User: Which surface of the target does this antibody Fv cover? The target is a polymerase beta nucleotidyltransferase domain-containing protein from unclassified Candidatus Stahlbacteria.

Target: MKELDKIKREIIETSQSYKPREIWLFGSLLEDFDKARDIDIGISGVDKDFFRLAGRLIGVLKKYGKKVDVIPLDWLWEKEVFMKEVRKGIRLYG

Starting design: VH: EVKLVESGGGLVKPGGSLKLSCAASGFNIDDYFISWVRQTADKRLEWVASIDTKGIEFYSGSVKGRFTISRDIARNILYLQMSSLRSEDTAMYYCARYEIEDGGFYHWGQGTLVTVSS VL: DVVVTQTPLSLPVSLGDQASISCRSSEVSPNDDDDDSIEWYLQKPGQSPKLLIYKVSNRAPGVPDRFSGSGSGTDFTLKISRVEAEDLGVYYCFDTLTIQFKFGGGTKLEIK

Backbone model:
Amino acid sequence: MKELDKIKREIIETSQSYKPREIWLFGSLLEDFDKARDIDIGISGVDKDFFRLAGRLIGVLKKYGKKVDVIPLDWLWEKEVFMKEVRKGIRLYG
Amino acid sequence: EVKLVESGGGLVKPGGSLKLSCAASGFNIDDYFISWVRQTADKRLEWVASIDTKGIEFYSGSVKGRFTISRDIARNILYLQMSSLRSEDTAMYYCARYEIEDGGFYHWGQGTLVTVSS
Amino acid sequence: DVVVTQTPLSLPVSLGDQASISCRSSEVSPNDDDDDSIEWYLQKPGQSPKLLIYKVSNRAPGVPDRFSGSGSGTDFTLKISRVEAEDLGVYYCFDTLTIQFKFGGGTKLEIK
Repeated sequence: MKELDKIKREIIETSQSYKPREIWLFGSLLEDFDKARDIDIGISGVDKDFFRLAGRLIGVLKKYGKKVDVIPLDWLWEKEVFMKEVRKGIRLYG
Repeated sequence: EVKLVESGGGLVKPGGSLKLSCAASGFNIDDYFISWVRQTADKRLEWVASIDTKGIEFYSGSVKGRFTISRDIARNILYLQMSSLRSEDTAMYYCARYEIEDGGFYHWGQGTLVTVSS
Repeated sequence: DVVVTQTPLSLPVSLGDQASISCRSSEVSPNDDDDDSIEWYLQKPGQSPKLLIYKVSNRAPGVPDRFSGSGSGTDFTLKISRVEAEDLGVYYCFDTLTIQFKFGGGTKLEIK
């Protein structure tokens, strides 16, 4: 899907200046782009400025008509079930 | 029209428990970052807890381990379960919706009063 | 943790005066973009807090242009060019730099 490749690029470009450790794209967007309602992004290594980064990602990606969820992975380390879902996705960076 | 209505406040003894509710209308609570913010008698505001769109919970250090934020998506209600209450937890508790993209709490409820006293 | 310090704690004014309120954060953004983690709120007597300024300098919908925000780094300022009676109340800055969100201690704007 050409739009999926654009989404991946825009996530990386928007996030680079925040010096993330890892960026993940996960969830139903990867399984069925047209039916997915959400763009789910996991980010580690951004403990200061996380909400600034999240807000910028929402602003850049809202044009795709999907709900943008930005998840701070550093605060989820002990939530085993959720992290398994993230790890099924694609690591865009790191 | 976005509306937030808190309830469940009251008088409770130290060590006690209380569960606050925030009924939301005009939006779905699972689409937003929703928070509890409290105001003590000296007018200080303190962020207490938040829950994000995926149900991930965030707590201030002052309440971590004692309070639990949760939600009932079907009923569109946010909760704050408070346990091991202390006198410093006495405050007006507000439910507020945060707009991550623009930055800010654009919508607040009227608050519900919790008094922790012997 | 981030500490947010607000000064003055009380600001007595006459109507029509200019007012200036300071907010200082103990930490700076490590990112080299503009700092935009500061918001300002007004709580009028008997009301819930209301957003005035977001991202340091942007007025929320319906906020008069006599309110302006500025600052960068660790130092941020809210200015009211001509105080009106409806502006009285307690002003708070709010810092979202980290997940441990922090309000300033408040500044009471009151008549001399």

Advisor: It covers a hydrophobic patch with a charged rim. Binder loops rest on the target's Phe51, Ile58, Trp75 and Leu76, and form salt bridges with residues such as Lys48, Lys62 and Asp69. All structures and binding changes here are computed, with nothing measured in a lab.

Numbering is sequential along each chain. Binder residues are marked heavy or light, and the rest are the target's.

User: Suppose light Asp32Pro is introduced. What happens to binding?

Advisor: Predicted binding increases with light Asp32Pro, making this the best design so far. Neither residue at this CDR-L1 position keeps a contact with the target. Nearby, however, light Asn31 gains a hydrogen bond to Ser17 and light Asp34 a salt bridge with Arg56, while the backbone of heavy Glu101 bonds to Arg52. Proline may restrict the loop to a shape that positions its neighbours well.

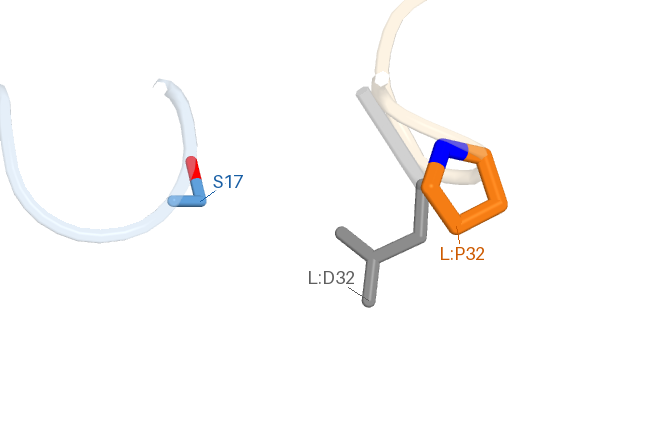
Light Asp32Pro is shown with target Ser17, the old side chain in gray, the new in orange and the target in blue. Each close-up shows one of several predicted models, with close polar atoms joined by dashes; the text goes by what most predictions agree on, which may be fewer bonds.

User: How do heavy Asp52Thr and Thr53Ser together change binding?

Advisor: They boost predicted binding, and both are carried forward. In CDR-H2, heavy Thr52 gives up the aspartate's faint contact with Ile71. Heavy Ser53 hydrogen-bonds to Lys67 and Asp69, where threonine reaches only Asp69, although heavy Asp30 and Asp31 lose their bonds to Lys67. The extra hydrogen bond or the removal of a charge beside Ile71 could help, but this variant cannot separate them.

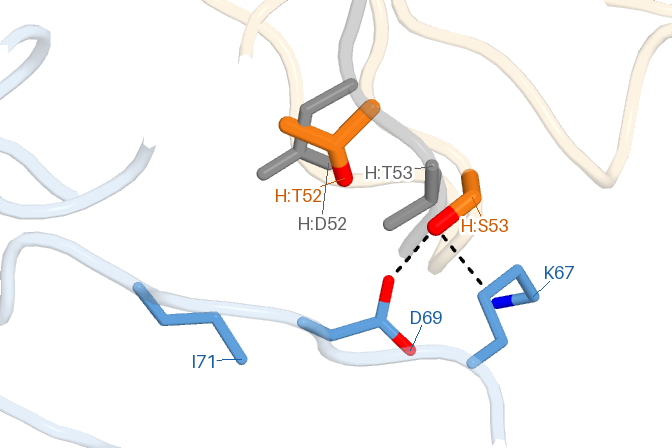
Heavy Asp52Thr and Thr53Ser are shown with target Lys67, Asp69 and Ile71.

User: In which direction does light Thr96Ile shift affinity?

Advisor: Downward; predicted affinity drops, so threonine stays. Either side chain at this CDR-L3 position only grazes Phe51, so the added hydrophobic bulk finds no new packing. Elsewhere, light Asp34 settles against Tyr18 and heavy Glu101 loses its backbone bond to Arg52, suggesting an indirect cost.

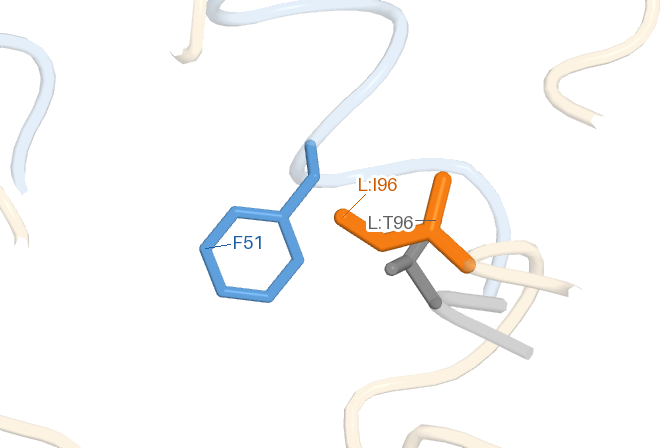
Light Thr96Ile is shown with target Phe51.

User: What happens with light Ser29Arg?

Advisor: Predicted binding stays put, and the edit is not kept. Serine in CDR-L1 hydrogen-bonds to Asp49, which arginine merely brushes. New hydrogen bonds from light Ser37 to Asp49 and from the heavy Ile100 backbone to Arg52 may make up the difference.

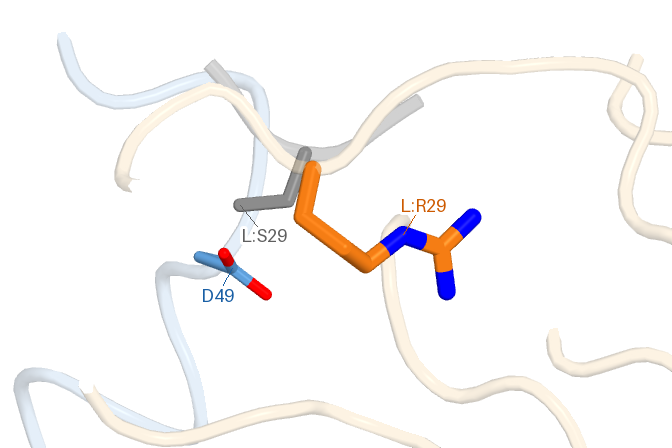
Light Ser29Arg is shown with target Asp49.

User: Briefly, how does light Phe101Tyr change binding?

Advisor: It sharply erodes predicted binding. Both rings pack against Phe51 from CDR-L3, but tyrosine's hydroxyl may be poorly accommodated in this nonpolar spot. The bonds from heavy Ser53 to Lys67 and heavy Glu101 to Arg52 also disappear, while heavy Asp30 and Asp31 regain theirs to Lys67.

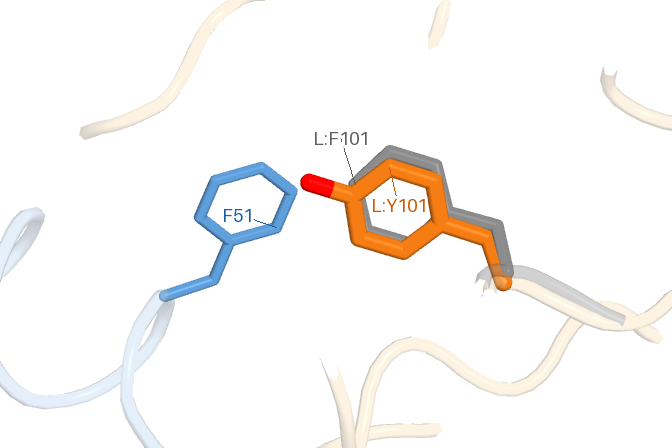
Light Phe101Tyr is shown with target Phe51.

User: Which way does light Leu97Asn move affinity?

Advisor: Steeply downward, by prediction. This CDR-L3 leucine lies against Lys48 and Asp49 and makes a backbone-to-backbone hydrogen bond with Asp49. Asparagine trades all of that for a hydrogen bond to Arg52. Nonpolar packing probably holds the two backbones together, a job the polar side chain does not take over.

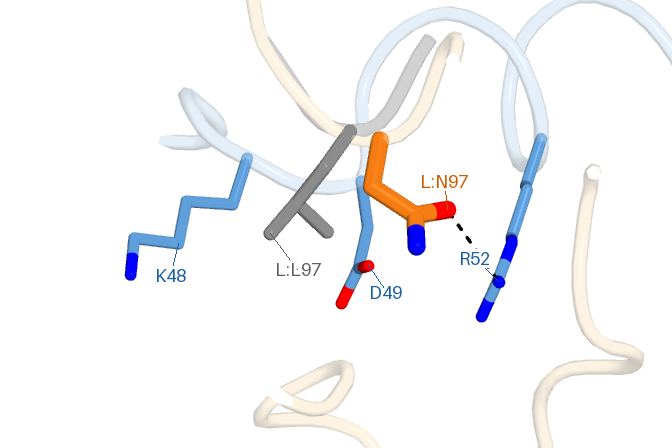
Light Leu97Asn is shown with target Lys48, Asp49 and Arg52.

User: If light Ser29Asp goes in, what happens?

Advisor: Predicted binding decreases greatly. Serine's hydrogen bond to Asp49 gives way to two negative charges close together. The new aspartate does form a salt bridge with Arg52, but heavy Glu101 loses its backbone bond there, and the repulsion plausibly outweighs the gain.

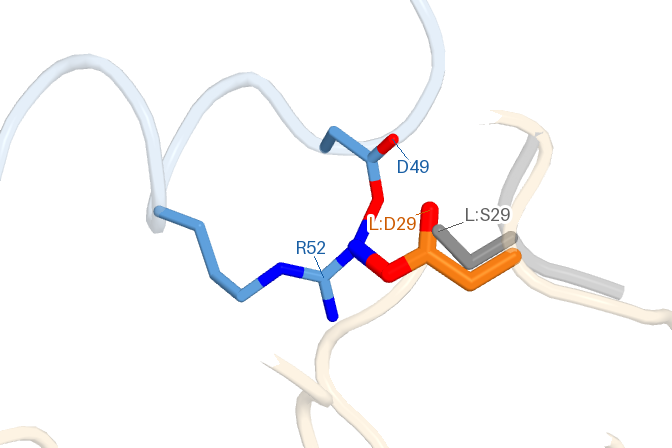
Light Ser29Asp is shown with target Asp49 and Arg52.

User: How does heavy Glu99Asp with light Thr98Glu affect binding?

Advisor: The pair erodes predicted binding. Heavy position 99, in CDR-H3, has no lasting target contact either way. Light Glu98 replaces threonine's glancing contacts with Asp47, Lys48 and Phe51 with a salt bridge to Lys48. Meanwhile, the bonds from heavy Ser53 to Lys67 and heavy Glu101 to Arg52 are lost. Neither edit can be blamed alone.

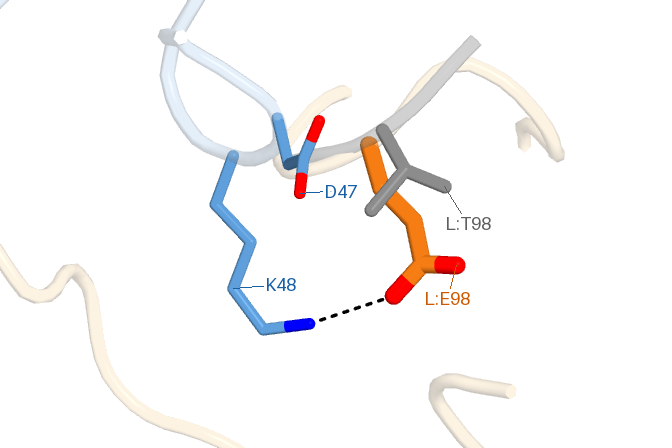
Light Thr98Glu is shown with target Asp47 and Lys48.

User: Predict the direction for light Leu97Ile.

Advisor: Neither direction; affinity is expected to stay about level, and leucine remains. Isoleucine no longer packs against Asp49 but preserves the backbone bond to it and the packing on Lys48. Set beside the asparagine variant, this suggests that an aliphatic side chain matters more than its exact branching.

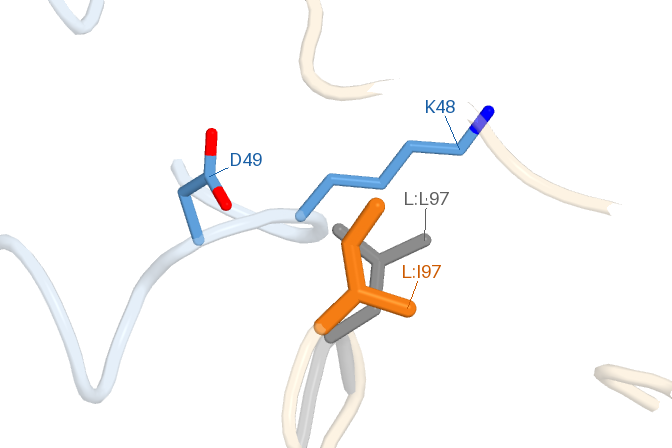
Light Leu97Ile is shown with target Lys48 and Asp49.

User: What happens on introducing heavy Ile56Arg and Ile100Val?

Advisor: Predicted binding decreases greatly. In the best design so far, heavy Ile56 in CDR-H2 rests on Ile71 and Leu76, and heavy Ile100 in CDR-H3 on the helix residues Ala54 and Ile58. The variant cannot be placed reliably on the target, so its contacts are unknown. Putting a charge on one hydrophobic patch or shortening the side chain on the other could each be costly.

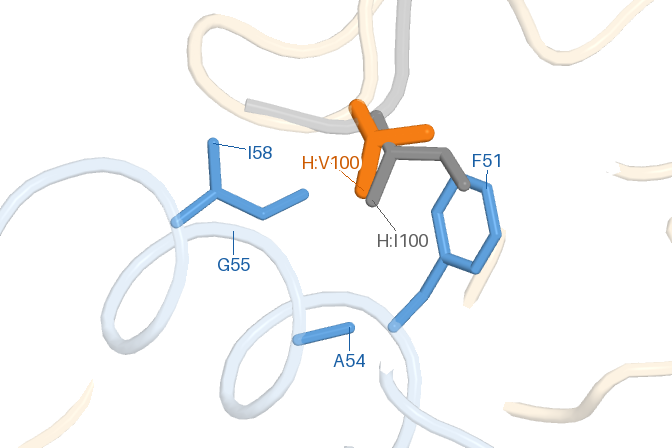
Heavy Ile100Val is shown with target Phe51, Ala54, Gly55 and Ile58.

User: Explain how light Ser29Val changes binding.

Advisor: It strongly erodes modelled binding. Valine has no hydroxyl to bond with Asp49 and hardly reaches it. Arginine loses that bond without penalty, however, so more must be involved. Here light Leu97 also comes off Lys48, and the heavy chain loses hydrogen bonds to Lys67 and Arg52. Branching close to the backbone may unsettle the surrounding loops.

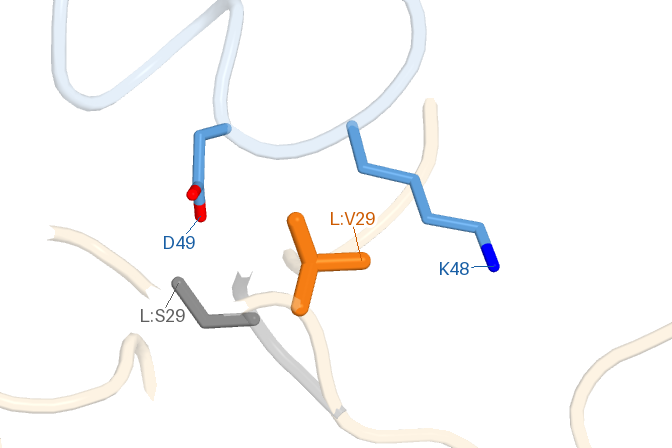
Light Ser29Val is shown with target Lys48 and Asp49.

User: Where does heavy Glu101Ile send affinity?

Advisor: Far downward, in the prediction. This CDR-H3 glutamate lies along Ile58, Gly59 and Lys62, forms a salt bridge with Lys62 and bonds to Arg52 through its backbone. Isoleucine retains only the Ile58 contact. The target helix seems to suit a long side chain with a charged tip.

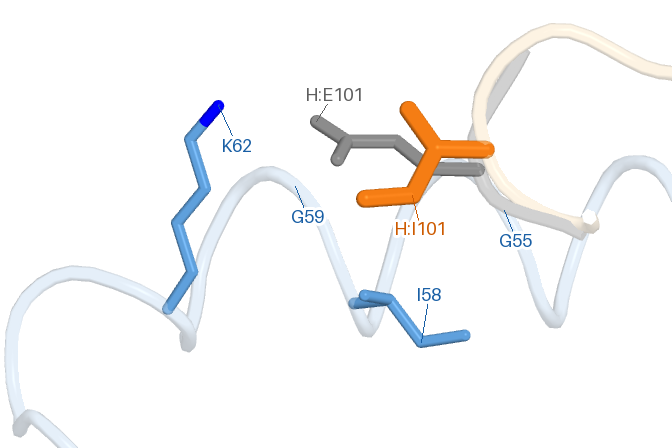
Heavy Glu101Ile is shown with target Gly55, Ile58, Gly59 and Lys62.

User: Suppose light Thr98Glu comes with light Gln100Leu. What happens?

Advisor: Computed binding decreases sharply. Light Glu98 again swaps faint contacts for a salt bridge with Lys48, while light position 100 holds no steady contact before or after. Some packing appears elsewhere, but heavy Glu101 loses its bond to Arg52. Both variants containing light Glu98 fare poorly, which casts suspicion on it, though neither isolates it.

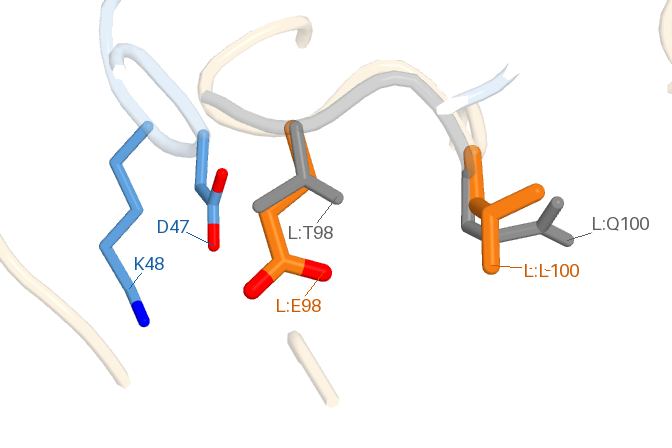
Light Thr98Glu and Gln100Leu are shown with target Asp47 and Lys48.

User: What does light Pro30Arg do to binding?

Advisor: It erodes predicted binding. Arginine keeps proline's packing on Lys48 and adds a salt bridge with Asp47 and a backbone bond to Asp49, so the local contacts do not explain the result. Proline's rigidity may matter to CDR-L1, and the bond from heavy Glu101 to Arg52 is again missing.

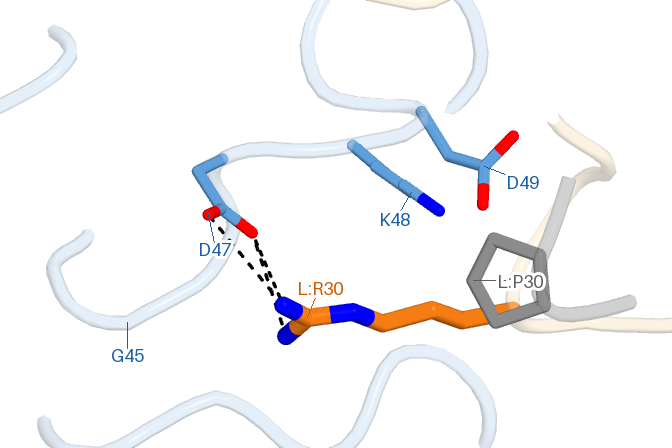
Light Pro30Arg is shown with target Gly45, Asp47, Lys48 and Asp49.

User: Which way do heavy Ser53Thr and light Val56Ala shift affinity?

Advisor: Neither way; predicted affinity is about unchanged, and neither is kept. Heavy Thr53 bonds to Asp69 but lets go of Lys67, which pairs with heavy Asp31 instead, perhaps compensating. Light position 56, in CDR-L2, makes no stable contact as valine or alanine.

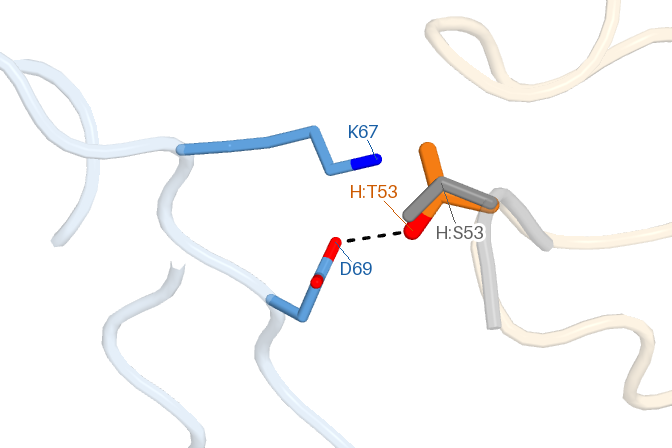
Heavy Ser53Thr is shown with target Lys67 and Asp69.

User: What happens to binding with light Phe101Trp?

Advisor: Predicted binding increases, and this becomes the best design so far. Tryptophan packs against Phe51 as phenylalanine does, while light Ile99 loses its contact there. The larger ring may cover Phe51 more fully. Since extra size is tolerated, tyrosine's problem is more plausibly the placement of its hydroxyl.

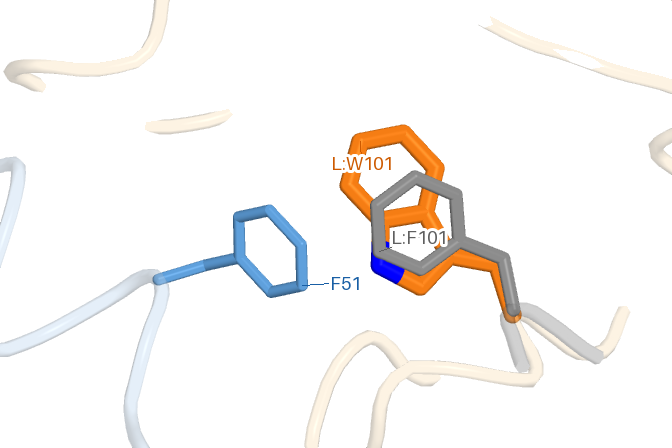
Light Phe101Trp is shown with target Phe51.

User: How does heavy Ile56Leu change binding?

Advisor: It leaves predicted binding about as is, so isoleucine stays. Leucine keeps the contacts with Leu76 and Phe82 and adds Ile71, and light Ile99 returns to Phe51. This patch appears to accept either aliphatic shape.

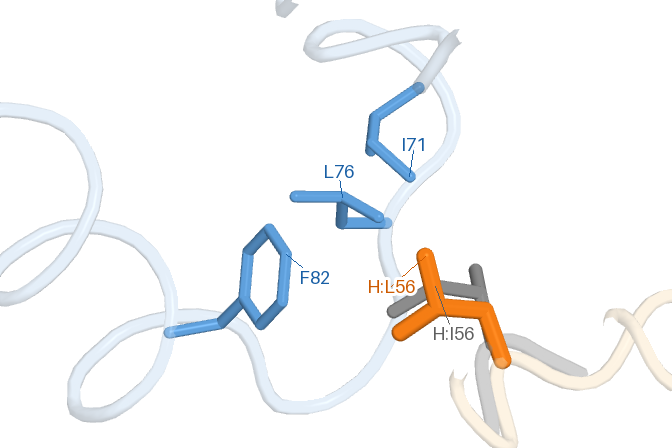
Heavy Ile56Leu is shown with target Ile71, Leu76 and Phe82.

User: Which design is best overall, and what does this target want from a binder?

Advisor: The best carries heavy Asp52Thr and Thr53Ser with light Asp32Pro and Phe101Trp. It is predicted to bind far better than the start, with a confidently modelled interface.

Final design: VH: EVKLVESGGGLVKPGGSLKLSCAASGFNIDDYFISWVRQTADKRLEWVASITSKGIEFYSGSVKGRFTISRDIARNILYLQMSSLRSEDTAMYYCARYEIEDGGFYHWGQGTLVTVSS VL: DVVVTQTPLSLPVSLGDQASISCRSSEVSPNPDDDDSIEWYLQKPGQSPKLLIYKVSNRAPGVPDRFSGSGSGTDFTLKISRVEAEDLGVYYCFDTLTIQWKFGGGTKLEIK

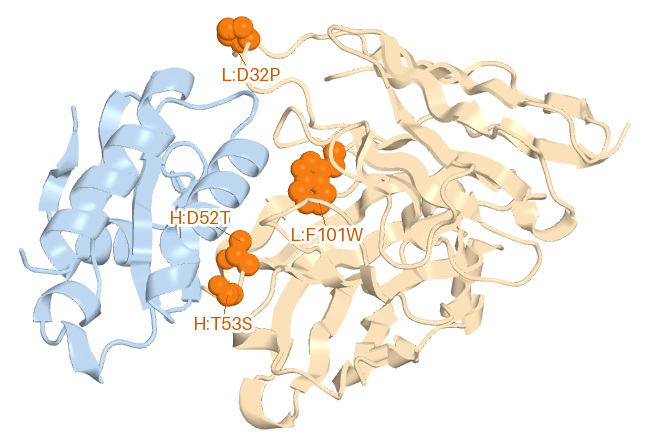
The whole final complex is shown with the target pale blue, the binder pale orange and the side chains that differ from the start as orange spheres.

The predictions favor aromatic packing on Phe51, from heavy Phe33 and light Trp101, and leucine or isoleucine at light 97 against Lys48 and at heavy 56 against Leu76 and Phe82. Heavy Ile100 covers Ala54 and Ile58, while heavy Phe58 and light Ile99 meet Trp75.

Around the rim, they favor heavy Glu101 reaching Lys62, a small hydroxyl side chain at heavy 53 by Asp69, light Ser29 by Asp49, and prolines at light 30 and 32. Heavy Lys54 pairs with Asp38, Asp40 and Asp69, though no variant tests it.

They disfavor tyrosine at light 101, asparagine at light 97, isoleucine at light 96 or heavy 101, aspartate or valine at light 29, and heavy Arg56 combined with heavy Val100. A new salt bridge is no guarantee of better predicted binding: those made from light 29, 30 and 98 all come in poorer variants, each of which loses the backbone bond from heavy Glu101 to Arg52.